Mutating a nanobody against a DUF5615 protein

The target was a DUF5615 domain-containing protein from unclassified Betaproteobacteria. Its binding site combined a loop with neighbouring helical surfaces.

Target sequence: MLLLIDENVPDSVAKFFAARGHEVRFVRDLFPGGTPDPVIATWGNRVSAIVVTWDHDFEHLISRVPKGSKSAFHRLGRISFRCREPRGLELAQRWIASIEFHYEQALSRDDIRMIIQIQENGFKAW

Starting nanobody: QVQLQESGGGLVQPGGSLRLSCAASGTISISDFVGWYRQAPGKERELVASILGDDGIYYAESVEGRFTISRDNVKNTLYLQMNSLKPEDTAMYYCRDFDSASWGQGTQVTVSS

Here is the predicted structure of the unmutated complex.
Amino acid sequence: MLLLIDENVPDSVAKFFAARGHEVRFVRDLFPGGTPDPVIATWGNRVSAIVVTWDHDFEHLISRVPKGSKSAFHRLGRISFRCREPRGLELAQRWIASIEFHYEQALSRDDIRMIIQIQENGFKAW
Amino acid sequence: QVQLQESGGGLVQPGGSLRLSCAASGTISISDFVGWYRQAPGKERELVASILGDDGIYYAESVEGRFTISRDNVKNTLYLQMNSLKPEDTAMYYCRDFDSASWGQGTQVTVSS
């Protein structure tokens, strides 16, 4: 997976994904301040990135997409953590096999975006 | 890693024009997802214009209709044509390759009467 790491994601979680063999890129390294959300989303969608976010901090990126346009970001995946930060690594480790399975399933679809939410006591995929 | 260098800045009167250039060094080409940022003293940096690969071109509202971004693949050079320049366009201008996360050092544009 190509993961685009939002600023509020703990380094331990980012390092875990990298150690698992996924490519990790940081939003803060790619996109300086003053970069509009549609530009970030367009880049991520072009490269079929999966955005890793915490507590909706990055949700605004995709919430301003016009309906029915090619800006719907059909290739832009998301993993959202809905947990306390100290739990992040443990939950990433617990669900990594399920995350990777849903990624492989997403690759077989026309809309290849993977959408996952990791909760304190659960896992959701769409 | 791509090394970038901006040029073409200078002092110009309001209503004037400048063409900025951003050249990549070595054998590595600039990507097709590239842009121009600017930063005026005491202001936040802003994306002015960007080529978004095959997904079109972005312009900030403040420069739309006055600025044109382009690329010469033979010269491996990104351009910003700036027309109808205003004092508000005074800033340090930087090119950015988003795929390589590379910056240039910047070129100063000053628009004053």
């Amino acid at each position: 997976m190509l993961l685009l790491i939002d600023e509020n994601v703990p380094d331990s979680v980012a390092k875990f994904f990298a150690a698992r063999g996924h490519e990790v890129r940081f939003v803060r390294d790619l996109f300086p301040g003053g970069t509009p959300d549609p530009v970030i989303a367009t880049w991520g969608n072009r490269v079929s990135a999966i955005v890793v976010t915490w507590d909706h901090d990055f949700e605004h990126l995709i919430s301003r997409v016009p309906k029915g346009s090619k800006s719907a970001f059909h290739r832009l995946g998301r993993i959202s953590f809905r947990c306390r930060e100290p739990r992040g690594l443990e939950l990433a480790q617990r669900w990594i096999a399920s995350i990777e399975f849903h990624y492989e399933q997403a690759l077989s679809r026309d809309d290849i975006r993977m959408i996952i939410q990791i909760q304190e006591n659960g896992f959701k995929a769409w | 890693q791509v090394q970038l260098q901006e040029s073409g800045g200078g002092l110009v009167q309001p209503g004037g024009s400048l063409r900025l250039s951003c050249a990549a060094s070595g054998t590595i080409s600039i990507s097709d997802f590239v842009g121009w940022y600017r930063q005026a003293p005491g202001k936040e940096r802003e994306l002015v214009a960007s080529i978004l690969g095959d997904d079109g071109i972005y312009y900030a509202e403040s420069v739309e209709g006055r600025f044109t971004i382009s690329r010469d693949n033979v010269k491996n050079t990104l351009y910003l044509q700036m027309n109808s320049l205003k004092p508000e366009d005074t800033a340090m201008y930087y090119c950015r390759d988003f795929d390589s996360a590379s910056w240039g050092q910047g070129t100063q544009v000053t628009v004053s009467s």

Every structure and binding outcome here came from prediction, and none from measurement. Numbering is sequential along each chain and follows no antibody scheme. All mutations were in the binder.

The target loop ran from F31 to P36, with D29 and L30 just before it and a helix bearing V39, T42, W43 and R46 after it. In the starting design, which was the first running best, binder F33 lay against that helix, while framework residues Y37, L47 and W103 met the loop.

The first mutant was G53L+Y58A, both in CDR2. G53 had grazed target R46, and Y58 had rested on target P36 and V39. Predicted affinity was far lower, and the binder could not be placed reliably. Losing a ring that suits proline and valine may have mattered, as may crowding at position 53.

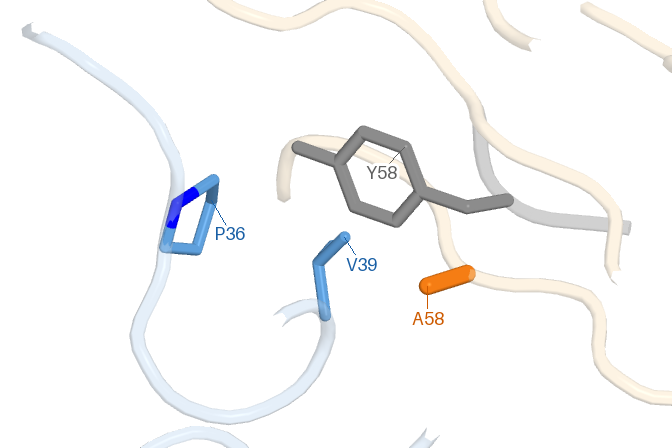
Y58A beside target P36 and V39, with the old side chain gray, the new one orange and target residues blue. The close-ups each come from a single predicted structure, whose polar contacts are dashed; the text goes by what most predictions agree on, which may be fewer bonds.

In F33G+A101T, the CDR1 residue F33 had covered target V39, T42, W43 and R46, while A101 in CDR3 had scarcely reached target L30. Predicted binding was greatly reduced, with no dependable pose. Glycine has no side chain, so it plausibly left a gap over the helix.

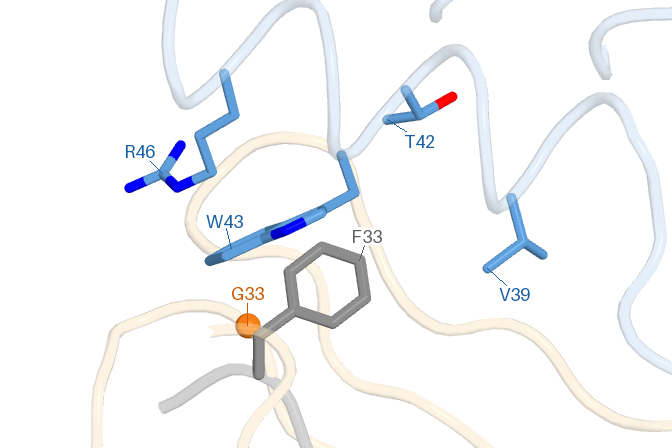
F33G with target V39, T42, W43 and R46.

Next came D32Y+L52I+Y58L. D32 in CDR1 had formed a salt bridge with target R46, L52 in CDR2 had touched target V39 and T42, and Y58 had met target P36 and V39. The predicted effect was strongly negative. No clear arrangement emerged, so the lost charge could not be separated from the altered packing.

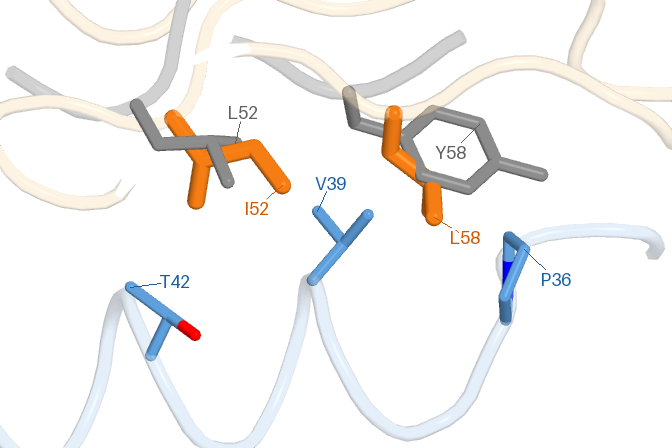
L52I and Y58L near target P36, V39 and T42.

D32Y+R96D replaced the same partner of target R46, along with a CDR3 arginine that had hydrogen-bonded to the backbone of target D29 and L30. The pair was predicted to destabilize the complex severely, and its geometry was uncertain. Arginine can donate hydrogen bonds to backbone carbonyls, a job that the short, negative aspartate probably could not take over.

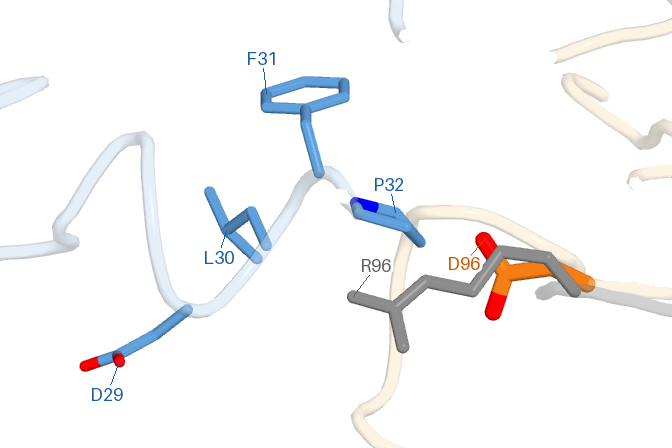
R96D with target D29, L30, F31 and P32.

S29P+L52Y+A101M altered all three CDRs. S29 had made no lasting contact, L52 had lain on target V39 and T42, and A101 had brushed target L30. Predicted binding was improved, and this mutant became the running best. In a shifted pose, Y52 reached target P38 as well as V39 and T42, and M101 lay against target L30, F31 and W43. Some contacts went, including a backbone hydrogen bond from binder L47 to target G34. The larger side chains probably covered more nonpolar surface, although no single mutation could be credited.

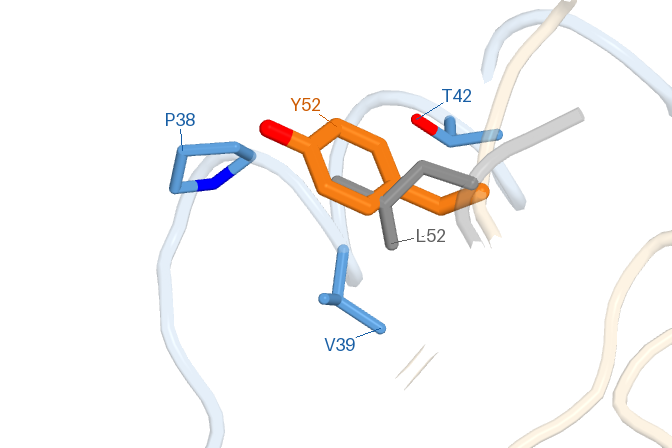
L52Y near target P38, V39 and T42, with the old binder laid onto the new pose.

F33G+Y58N+F98Y was built on that design. F33 had spanned the target helix and Y58 had touched target P36. F98 in CDR3 had contacted target F31 and V39, with a backbone hydrogen bond to target W43. Predicted affinity was much lower, and no trustworthy pose was found. With two rings removed, the effect of the added hydroxyl at 98 could not be judged.

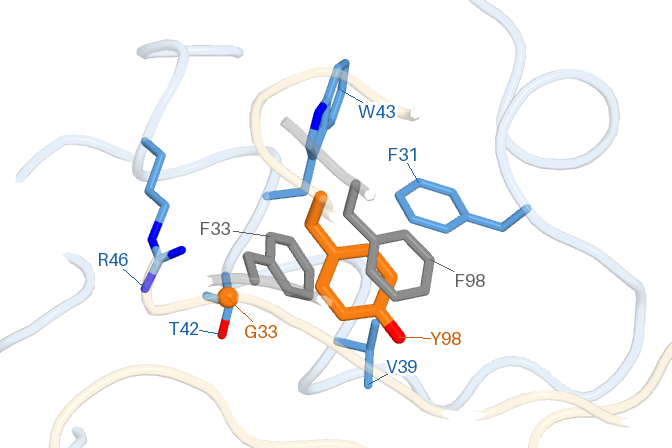
F98Y and F33G with target F31, V39, T42, W43 and R46.

D32W+F33W+Y58V changed the acid paired with target R46, the ring on the target helix and the tyrosine on target P36. The predicted effect was negative. W33 kept the helix contacts, but W32 only skimmed target R46, V58 had no stable partner, and binder Y52 left target P38 and V39. New backbone hydrogen bonds to target G34 and R46 apparently did not compensate.

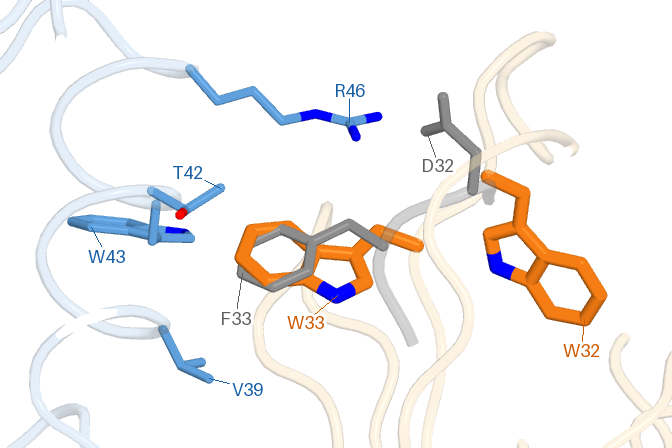
F33W and D32W beside target V39, T42, W43 and R46.

R96I+F98V+D99W lay entirely in CDR3. R96 had bonded to the backbone of target L30, F98 had met target F31, V39 and W43, and D99 had formed a salt bridge with target R46. Predicted binding was sharply reduced, leaving no reliable model of the interface. The nonpolar replacements presumably could not reproduce the charged side chains' interactions.

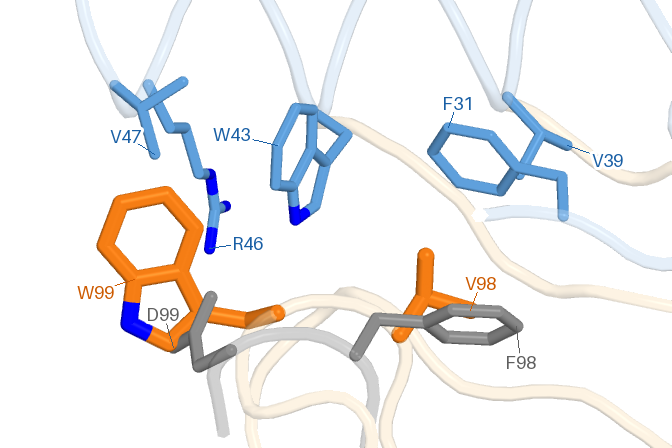
F98V and D99W with target F31, V39, W43, R46 and V47.

In F33L+I57A+M101E, F33 had covered the target helix, I57 had lacked a regular contact, and M101 had sat on target L30, F31 and W43. Predicted affinity fell a long way. The pose moved, L33 failed to reach target R46, and E101 gained a salt bridge with target R25 while keeping only L30 of methionine's partners. The new ion pair seemingly did not repay the lost packing.

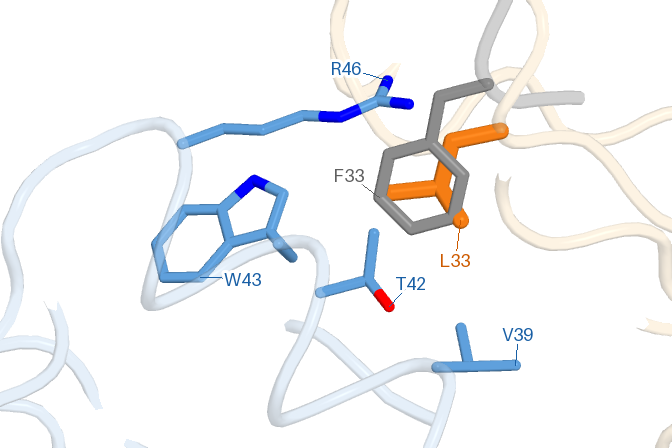
F33L against target V39, T42, W43 and R46.

D32E+F33Y lengthened the acid paired with target R46 and added a hydroxyl to the ring on the target helix. The predicted effect was large and negative, and the binder's placement became uncertain. Both mutations were chemically conservative, which suggested a tight geometric requirement at one or both positions.

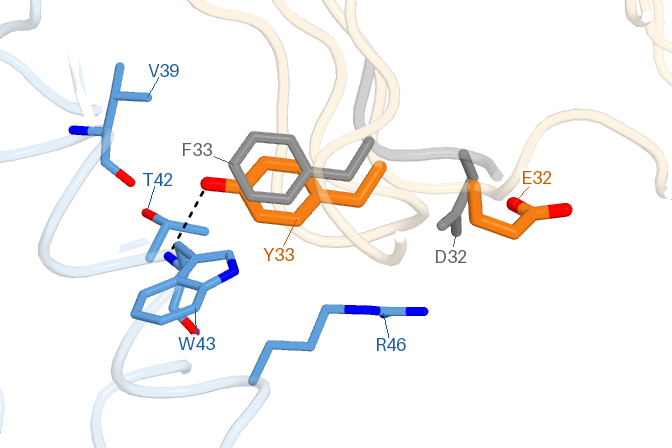
F33Y and D32E near target V39, T42, W43 and R46.

S50N+Y52V+R96S followed. S50 had lightly touched target V39, Y52 had covered target P38, V39 and T42, and R96 had bonded to the backbone of target L30. The set was predicted to destabilize the complex greatly and gave no convincing pose. Valine and serine were probably too short to preserve those contacts.

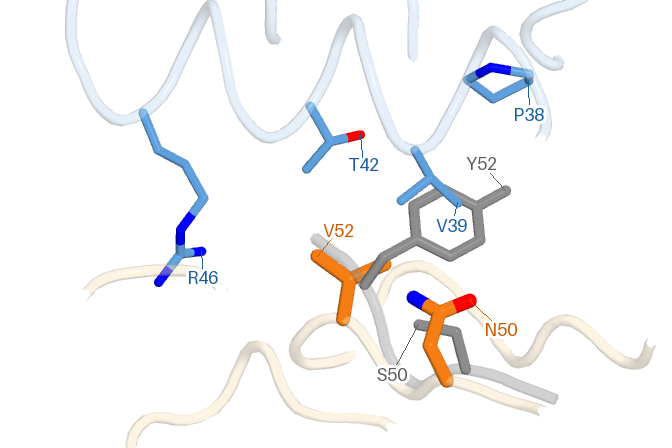
Y52V and S50N with target P38, V39, T42 and R46.

In F33I+G53E+F98D, F33 had rested on the target helix, G53 had grazed target T42, and F98 had contacted target F31, V39 and W43. Predicted binding was far weaker, and new contacts could not be assigned. Removing two rings and adding two acids likely suited this largely nonpolar surface poorly.

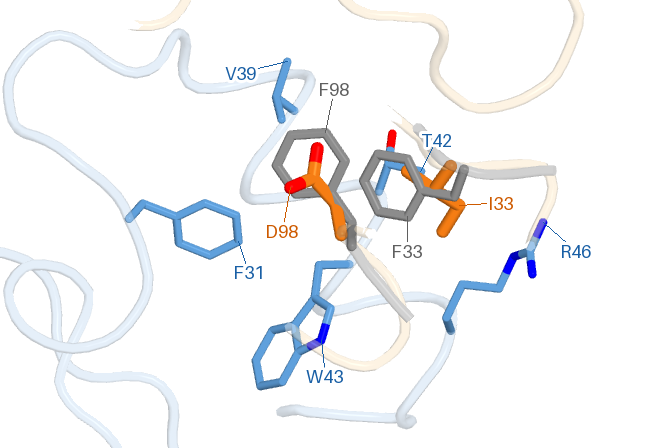
F33I and F98D beside target F31, V39, T42, W43 and R46.

G56D+S100K placed charges at a CDR2 and a CDR3 position, neither of which had consistently touched the target. Predicted affinity was higher, and both mutations joined the running best. Neither new residue made a lasting contact. Elsewhere, binder L47 regained its bond to target G34, Y52 left target P38 and V39 to lie against and hydrogen-bond with target R46, and binder D32 lost its salt bridge. The contacts offered no direct explanation for the gain.

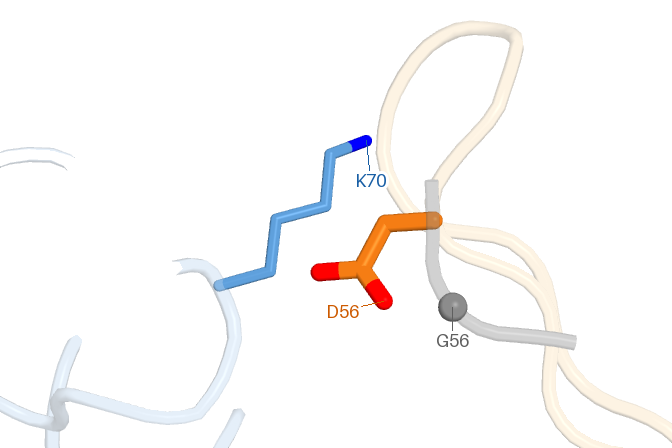
G56D shown with target K70.

D55G+M101E replaced a CDR2 aspartate that had no regular partner and the methionine on target L30, F31 and W43. Predicted binding was reduced. In a shifted pose, E101 paired with target R25 and touched target L30, but also lay against the negative target D29. As in the earlier E101 mutant, it missed target F31 and W43, so lost nonpolar packing was a likely cost, perhaps compounded here by repulsion.

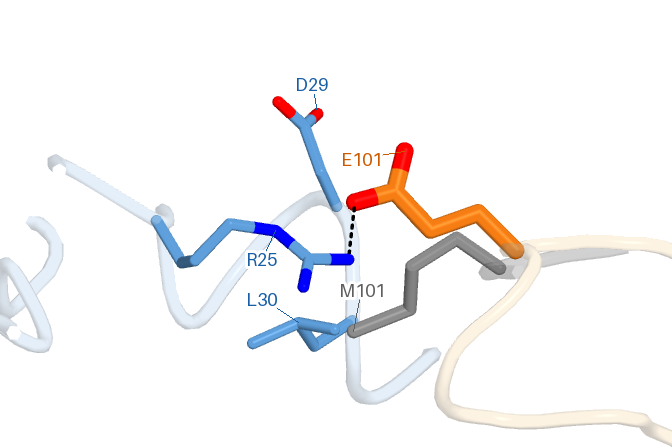
M101E near target R25, D29 and L30, with the old binder laid onto the new pose.

F33S+R96L+F98L changed the ring on the target helix, the arginine bonded to target L30, and the ring on target F31 and V39. Predicted affinity was much lower, with no well-defined complex. Giving up aromatic packing and a hydrogen bond donor together probably left too little to position the binder.

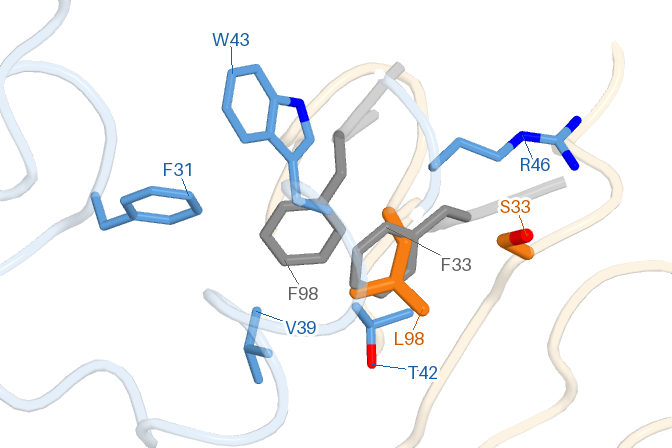
F98L and F33S with target F31, V39, T42, W43 and R46.

In D55G+I57S+D99E, neither D55 nor I57 had held a stable contact, while D99 had formed a salt bridge with target R46. The predicted effect was positive, making this the running best. The pose shifted, and E99 made a backbone hydrogen bond with target R25 and another hydrogen bond with target W43. Binder F33 traded target T42 and R46 for F31, and binder Y52 bonded to the backbone of target W43. Glutamate's extra reach may have supported this arrangement, but its contribution was not isolated.

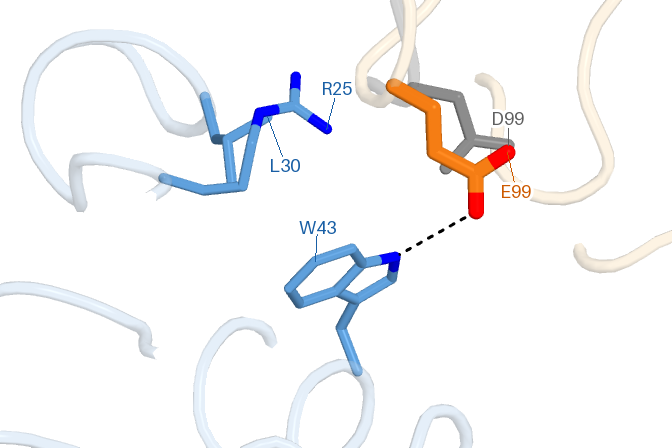
D99E near target R25, L30 and W43, with the old binder laid onto the new pose.

That mutant was the best overall. It carried S29P+L52Y+D55G+G56D+I57S+D99E+S100K+A101M, had a confidently modelled interface, and showed far better predicted binding than the start.

Final nanobody: QVQLQESGGGLVQPGGSLRLSCAASGTIPISDFVGWYRQAPGKERELVASIYGDGDSYYAESVEGRFTISRDNVKNTLYLQMNSLKPEDTAMYYCRDFEKMSWGQGTQVTVSS

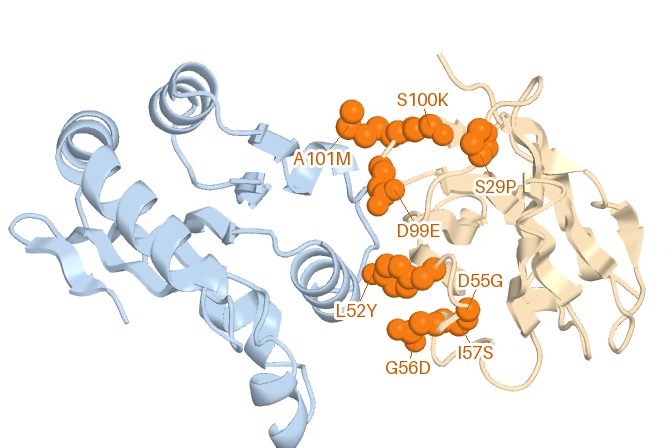
The final complex, with the target pale blue, the binder pale orange and side chains that differ from the start as orange spheres.

Overall, the predictions favored aromatic cover for the target's nonpolar surface: binder F33 on target F31, V39 and W43, binder F98 on target F31, and binder Y58 on target P36 and V39. They also favored arginine at 96, bonding to the backbone of target D29 and L30. Every mutant that altered one of these four fared worse, although each carried other mutations. Framework Y37, L47 and W103 held the target loop and were never varied.

Around that core, the predictions favored tyrosine at 52 against target W43 and R46, methionine at 101 beside target L30, and glutamate at 99 reaching target W43. Target R46 suited acidic partners, ultimately binder D54 and D56. The choices to avoid, on this computed evidence, were smaller side chains in place of the core rings, replacement of binder R96 or D32, and glutamate at 101, even though it offered a salt bridge.